The target was the FAD assembly factor SdhE from an unclassified gammaproteobacterium, possibly just one domain of it: MTGKPNSRQLSKNRLYWRCRRGMLELDYLLQNYLHKHYESFTPADMMAFEKLLDTPDALLLEYLMGRSTSVDPVIRDVIQKVRAAITH

The starting design was a 68-residue minibinder: NKKKFKKKKKKKKAEKKVDAILEEYLDMRREEGKRNGKDFKKPSPKDIRQLKKRLIEILLDIDEEEKN

In silico complex, binder last:
Amino acid sequence: MTGKPNSRQLSKNRLYWRCRRGMLELDYLLQNYLHKHYESFTPADMMAFEKLLDTPDALLLEYLMGRSTSVDPVIRDVIQKVRAAITH
Amino acid sequence: NKKKFKKKKKKKKAEKKVDAILEEYLDMRREEGKRNGKDFKKPSPKDIRQLKKRLIEILLDIDEEEKN
């Protein structure tokens, strides 16, 4: 990355700022997942993460803490990936 | 009691991991602030304690799920 920023890096930076929810738990969990996995995102991964980012903060935290489960399988899958990124 | 000792050992292991995670996370936020020209505002000790508690809970929950 000693060269110039490209459109992929600019898109990653925009997603990083969307991860800033104002709650420290959400900020960490979302930014950690993005940081570790963005370079391997498929288009489906991107769509799923963007859909997750549209989730209201209180509900998102409930999902990430394992207190509630979304009826949406796309959200369920990405929640599991975000949680798993803590250890990977 | 073996069961109690094992549970306490698991919690201590998770706590050590979260301490390392918090150090790395704060470094990452500091670097992002420098790169983007925005000041990194250090979270309060209360906010840090709450984040640590919740991350430990998630880690222990994940370990339980993987055993099943």

The site was a mostly helical face of SdhE. The binder's first helix lay against target Tyr28 and reached toward target Arg20. Its second ran from target Leu24 and Glu25, past Met65, to Arg83, Ile86 and Thr87. Below, residues belong to the binder unless assigned to the target.

Every complex here was modeled and every binding outcome predicted, with nothing measured. Each design was built on, and compared with, the best one so far, called the baseline.

## Design 1: positions 25 and 58

The pair p.Tyr25Phe/p.Ile58Gln scored far below the starting design. Tyr25 had rested on target Tyr28, and Ile58 had nestled among target Leu29, Met65, Arg83 and Ile86. The mutant could not be placed reliably on the target. A polar amide in that largely greasy patch was a plausible cause, but the loss of the tyrosine hydroxyl could also have mattered.

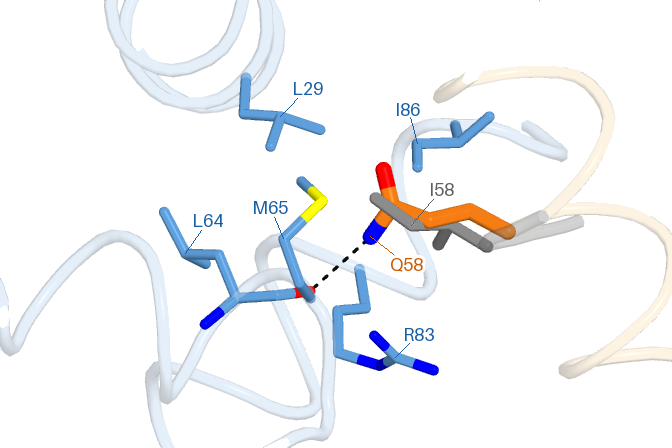
The p.Ile58Gln mutation, with the old side chain in gray, the new one in orange, and target residues including Leu29, Met65 and Ile86 in blue. Here and below, any dashes link polar atoms that lie close in one sampled model; the text follows the consensus of the predictions, so the two can differ.

## Design 2: position 62

With p.Ile62Val, the design ranked better and became the baseline. Ile62, late in the second helix, had leaned on target Arg83. Valine kept that contact and added target Ala84. One carbon shorter but still branched and nonpolar, it may have fitted more comfortably against the target helix.

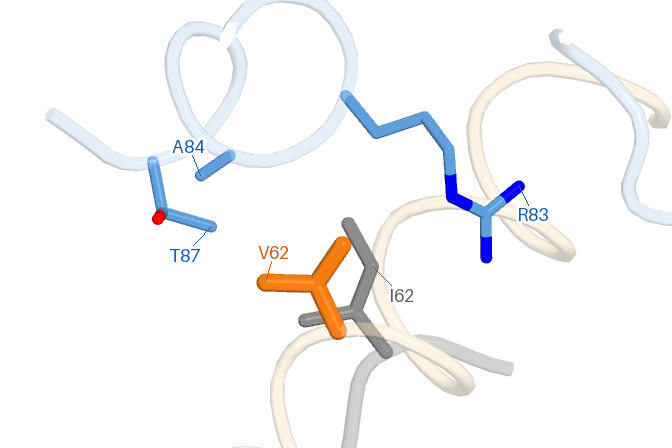
The p.Ile62Val mutation beside target Arg83, Ala84 and Thr87.

## Design 3: position 17

The model judged p.Lys17Asn less likely to bind. Lys17, in the first helix, had only grazed target Ile86 and Thr87, and asparagine made no lasting contact. So faint an interaction explained little, though asparagine's poor fit to helices may have contributed.

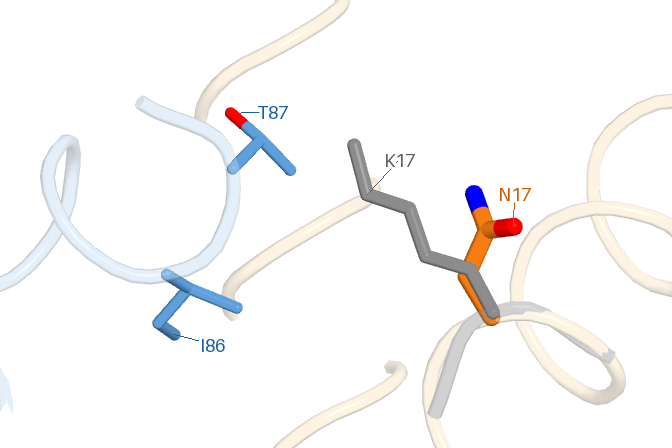
The p.Lys17Asn mutation near target Ile86 and Thr87.

## Design 4: positions 29 and 62

Together, p.Arg29Asp/p.Val62Gln were predicted to destabilize the complex severely. Arg29 had formed a salt bridge with target Asp27 while sitting near the like charge of target Arg20. Asp29 paired with that arginine instead, and Glu32 lost its own bridge to it. Gln62 stayed on target Arg83 and hydrogen-bonded to its backbone, but left target Ala84. The new polar contacts apparently did not repay what was lost, though the blame could not be divided.

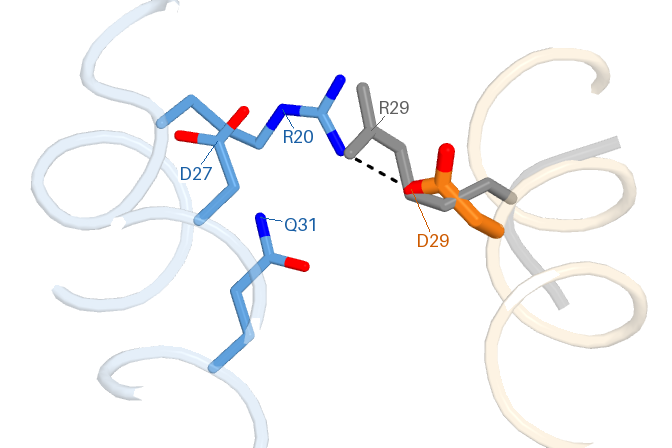
The p.Arg29Asp mutation among target Arg20, Asp27 and Gln31.

## Design 5: positions 43 and 51

The combination p.Pro43Arg/p.Leu51Glu ranked much worse. Pro43, in the loop between the helices, had sat on target Leu24, whereas arginine merely brushed target Gly22 and Met23. Glu51 still touched target Leu24 and Glu25, as leucine had, but brought a negative charge next to that glutamate. Lost nonpolar cover and charge repulsion were both reasonable suspects.

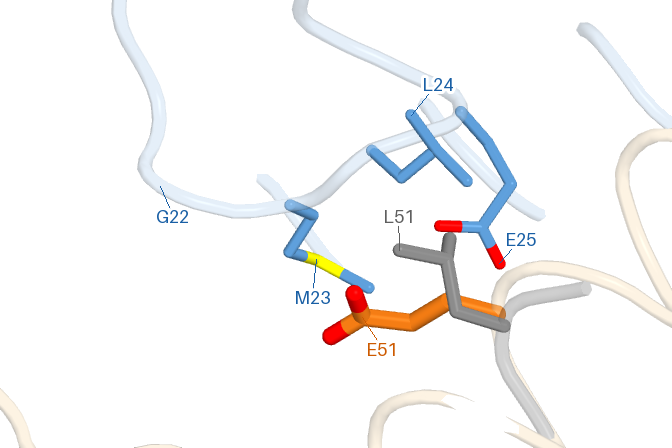
The p.Leu51Glu mutation near target Leu24 and Glu25, with the old binder overlaid on the new pose.

## Design 6: position 51

On its own, p.Leu51Phe scored above the baseline and replaced it, with Val62 carried along. Phenylalanine retained leucine's contacts with target Leu24 and Glu25 and extended to target Tyr28. The broad ring probably covered this surface more fully. Nearby, Tyr25 gained target Leu24 and Arg54 gained target Leu61, while Leu55 traded target Leu29 for Glu25.

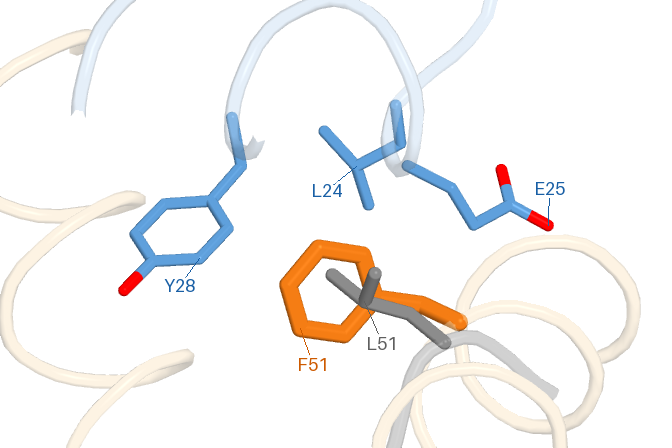
The p.Leu51Phe mutation against target Leu24, Glu25 and Tyr28.

## Design 7: position 32

The p.Glu32Asp design ranked worse. Glu32, in the first helix, had made a salt bridge with target Arg20, while aspartate hydrogen-bonded to target Tyr16 instead. The charge was the same, which suggested that glutamate's extra carbon helped it reach the arginine.

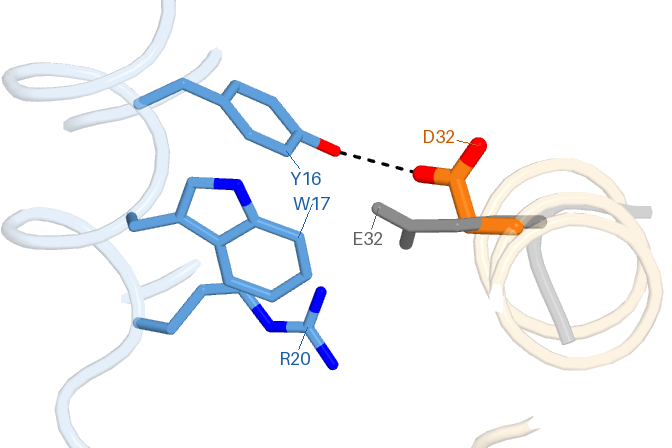
The p.Glu32Asp mutation near target Tyr16, Trp17 and Arg20.

## Design 8: positions 50 and 58

By the model, p.Gln50Glu/p.Ile58Trp made binding far less likely. Gln50 had lightly touched target Glu25, and Ile58 had fitted among target Leu64, Met65, Arg83 and Ile86. No trustworthy arrangement of the complex emerged. Tryptophan may have been too bulky for that niche, and Glu50 may have repelled the target glutamate, but neither was tested alone.

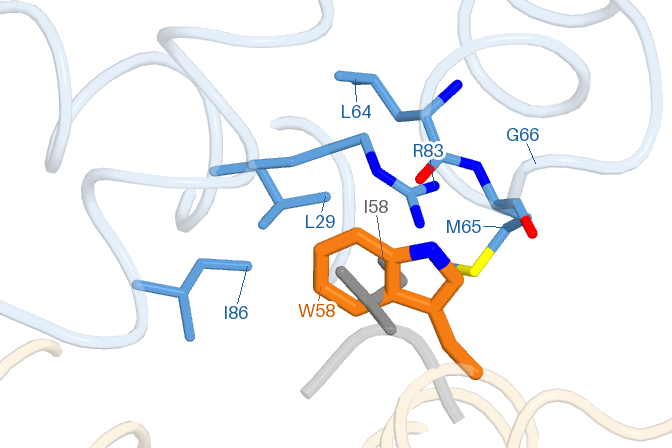
The p.Ile58Trp mutation amid target Leu64, Met65, Arg83 and Ile86.

## Design 9: position 48

The ranking was essentially unchanged by p.Ile48Val, and the baseline stayed. Neither residue at this second-helix position held a contact with the target. Tyr25 picked up packing on target Gln31, and Arg29 on target Arg20, to no evident benefit.

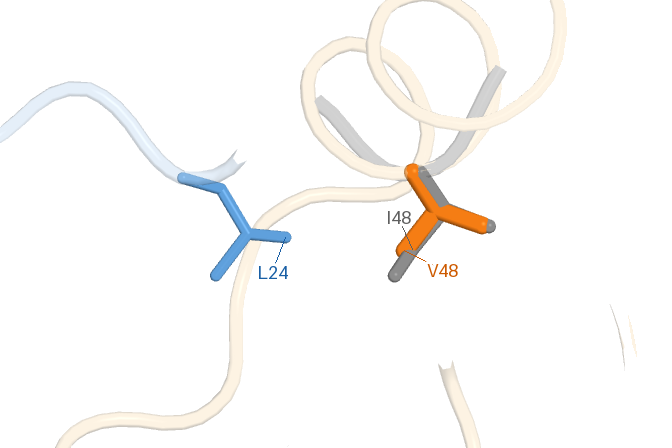
The p.Ile48Val mutation, with target Leu24 nearby.

## Design 10: positions 26 and 62

The double mutation p.Leu26Lys/p.Val62Ala scored far below the baseline. Lysine gave up Leu26's glancing contact with target Leu24, and alanine scarcely reached target Arg83, where valine had packed. Tyr25 also lost its contact with target Asp27 and its hydrogen bond to target Gln31. Although Asp61 gained a salt bridge to target Arg83, thinner packing on both helices may have outweighed it.

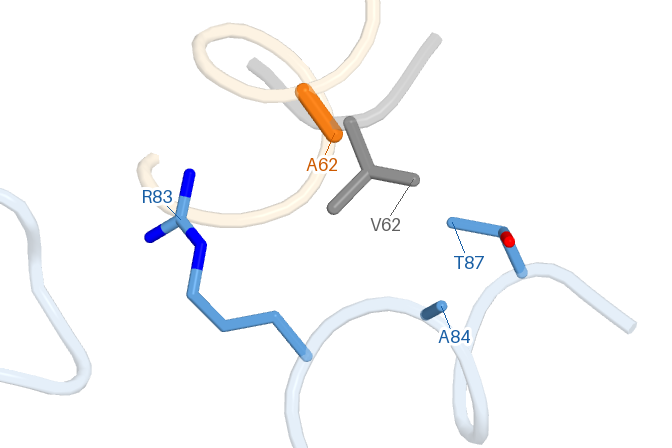
The p.Val62Ala mutation beside target Arg83, Ala84 and Thr87.

## Design 11: position 55

A large predicted destabilization followed p.Leu55His. Leu55, at the middle of the second helix's binding face, had pressed against target Glu25 and Tyr28. With histidine, the model found no dependable placement for the binder. A rigid, polar ring was probably a poor substitute for leucine in such a central spot.

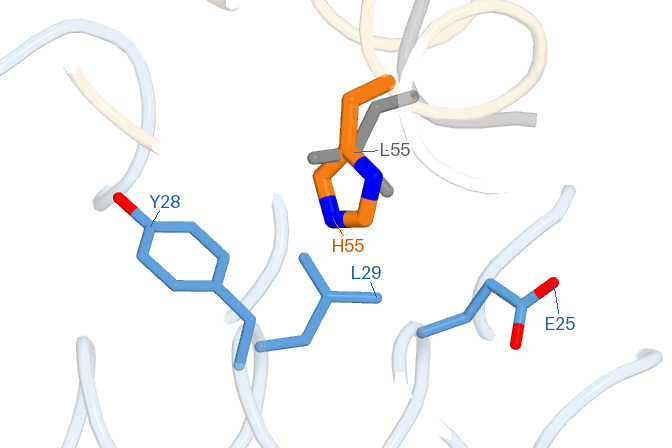
The p.Leu55His mutation near target Glu25, Tyr28 and Leu29.

## Design 12: positions 50 and 63

The pair p.Gln50Arg/p.Asp63Glu was predicted to stabilize the complex, and both joined Phe51 and Val62 in the baseline. Where glutamine had only skimmed target Glu25, Arg50 lay against it and formed a salt bridge, as Arg54 did one turn along. Position 63 had no stable target contact before or after. The new charge pair was the more visible explanation, but glutamate also suits helices better than aspartate, so the credit remained unassigned.

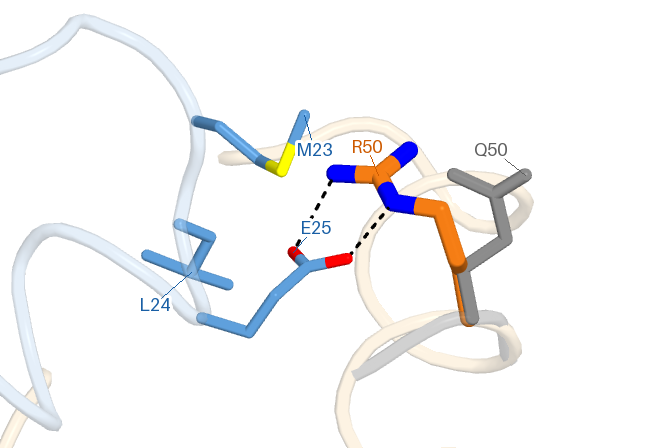
The p.Gln50Arg mutation near target Met23, Leu24 and Glu25.

## Design 13: position 51

With p.Phe51Asn, the design ranked much worse. Asparagine still met target Leu24 and Glu25 but no longer reached target Tyr28. Arg50 lost its packing on target Glu25, and Tyr25 its hydrogen bond to target Gln31. Alongside the leucine and glutamate variants, this suggested that position 51 needed a large nonpolar surface.

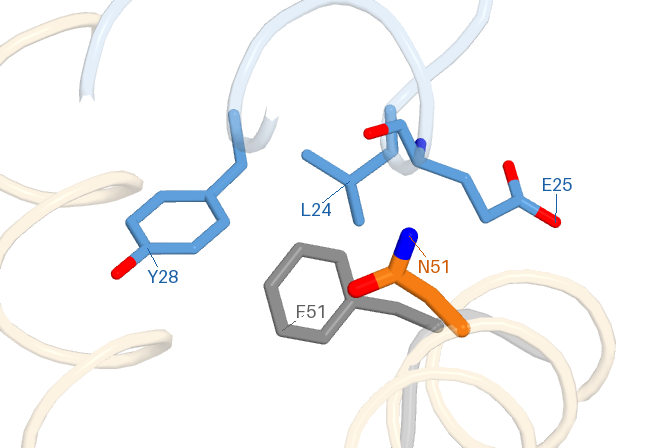
The p.Phe51Asn mutation against target Leu24, Glu25 and Tyr28.

## Design 14: positions 17 and 62

The model made p.Lys17Pro/p.Val62Thr less likely to bind than the baseline. Proline lost lysine's faint touch on target Ile86 and Thr87, and could have kinked the first helix. Threonine, shaped like valine but with a hydroxyl replacing one methyl, made only marginal contact with target Arg83. Either mutation could have caused the drop.

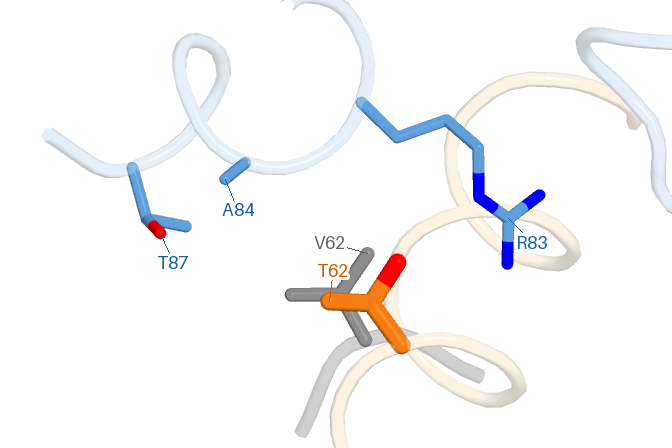
The p.Val62Thr mutation beside target Arg83, Ala84 and Thr87.

## Design 15: position 25

The p.Tyr25Val design scored below the baseline. Tyr25 had spanned target Leu24, Asp27 and Tyr28 while hydrogen-bonding to target Gln31. Valine kept only the leucine and tyrosine contacts, presumably preserving some nonpolar packing but lacking both the reach and the hydroxyl for the rest.

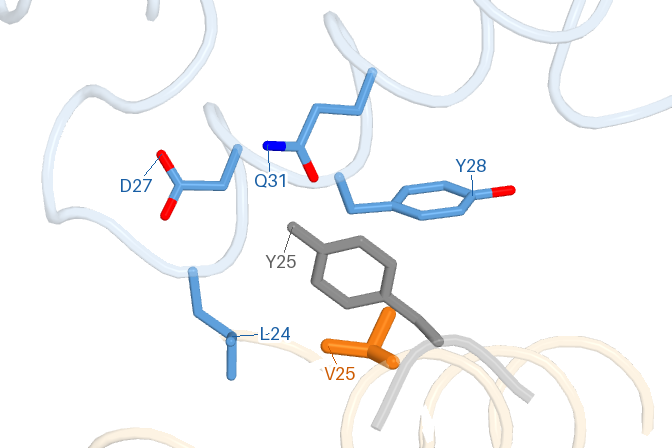
The p.Tyr25Val mutation among target Leu24, Asp27, Tyr28 and Gln31.

## Design 16: position 2

After p.Lys2Ser, the design ranked about level with the baseline and was not kept. Neither side chain engaged the target from the binder's N-terminal tip, which likely explained the indifference.

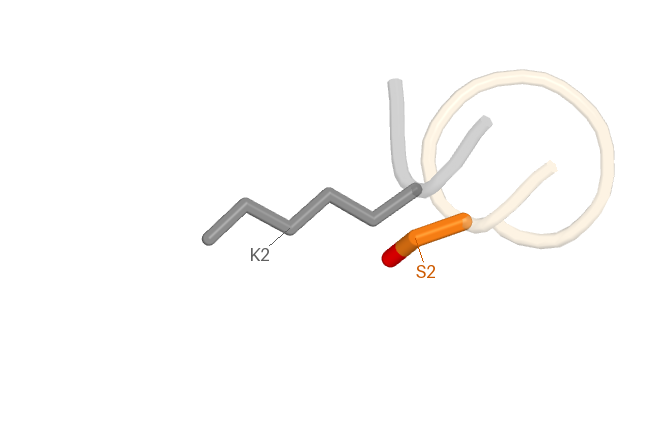
The p.Lys2Ser mutation, with no target residue close enough to show.

## Design 17: position 28

Predicted binding hardly moved with p.Met28Thr, so the baseline stood. Met28 had just brushed target Tyr16 and Gln31 from the first helix, and threonine made no persistent contact. Those peripheral touches seemed dispensable.

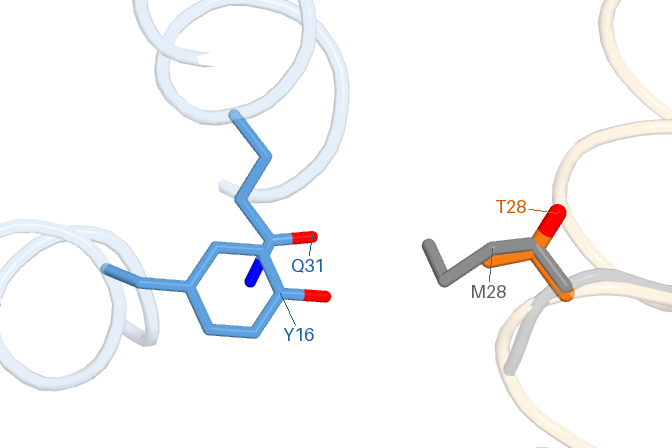
The p.Met28Thr mutation near target Tyr16 and Gln31.

## Design 18: position 25

The p.Tyr25Lys design scored far below the baseline. Like tyrosine, lysine touched target Leu24 and hydrogen-bonded to target Gln31, but it lost target Asp27 and Tyr28. Arg29's salt bridge to target Asp27 also disappeared. Valine had kept target Tyr28 without the hydrogen bond and suffered less, hinting that packing on that ring mattered more.

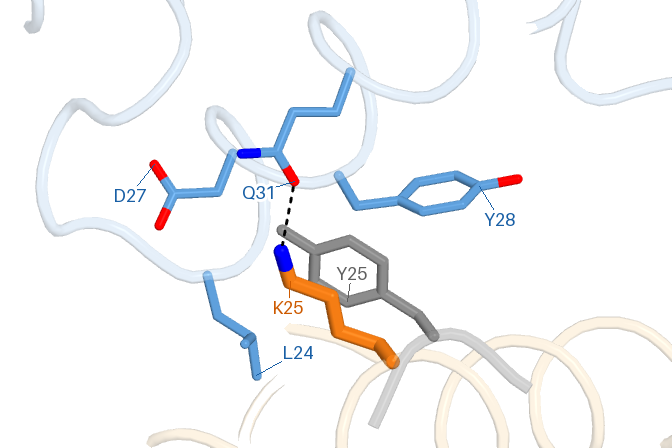
The p.Tyr25Lys mutation among target Leu24, Asp27, Tyr28 and Gln31.

## The final design

The best overall was design 12, carrying p.Gln50Arg/p.Leu51Phe/p.Ile62Val/p.Asp63Glu. It ranked far better than the start and had a confidently modeled interface.

Its sequence was: NKKKFKKKKKKKKAEKKVDAILEEYLDMRREEGKRNGKDFKKPSPKDIRRFKKRLIEILLDVEEEEKN

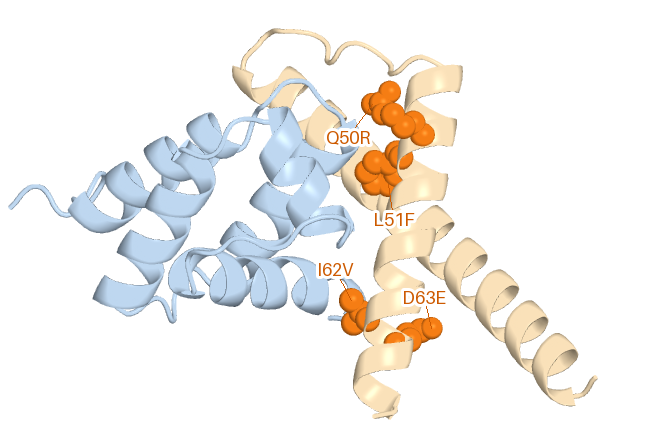
The whole final complex, with the target in pale blue, the binder in pale orange, and side chains that differ from the start as orange spheres.

## What this target wants

The predictions favored a nonpolar center over target Leu24 and Tyr28, built from an aromatic ring at 51, leucine at 55 and tyrosine at 25, and flanked by Ile21 and Pro43. Farther along, they favored medium or small branched nonpolar residues: Ile58 by target Met65 and Ile86, and valine over isoleucine at 62, against target Arg83. Support for Pro43 and Ile58 came only from paired mutations, and Ile21 was never varied.

Around that center, the preferred models used long charged side chains, with Arg50 and Arg54 on target Glu25, Arg29 on target Asp27, and Glu32 on target Arg20. Positions 2, 28 and 48 tolerated the substitutions tried.

The predictions argued against polar residues at 51 or 55, losing the ring at 25, shortening Glu32 and replacing Lys17. More tentatively, they disfavored acids near target Glu25, reversing the charge at 29, polar or oversized residues at 58, and polar or tiny ones at 62. A new hydrogen bond or salt bridge was no guarantee of a better ranking when existing contacts were lost along the way.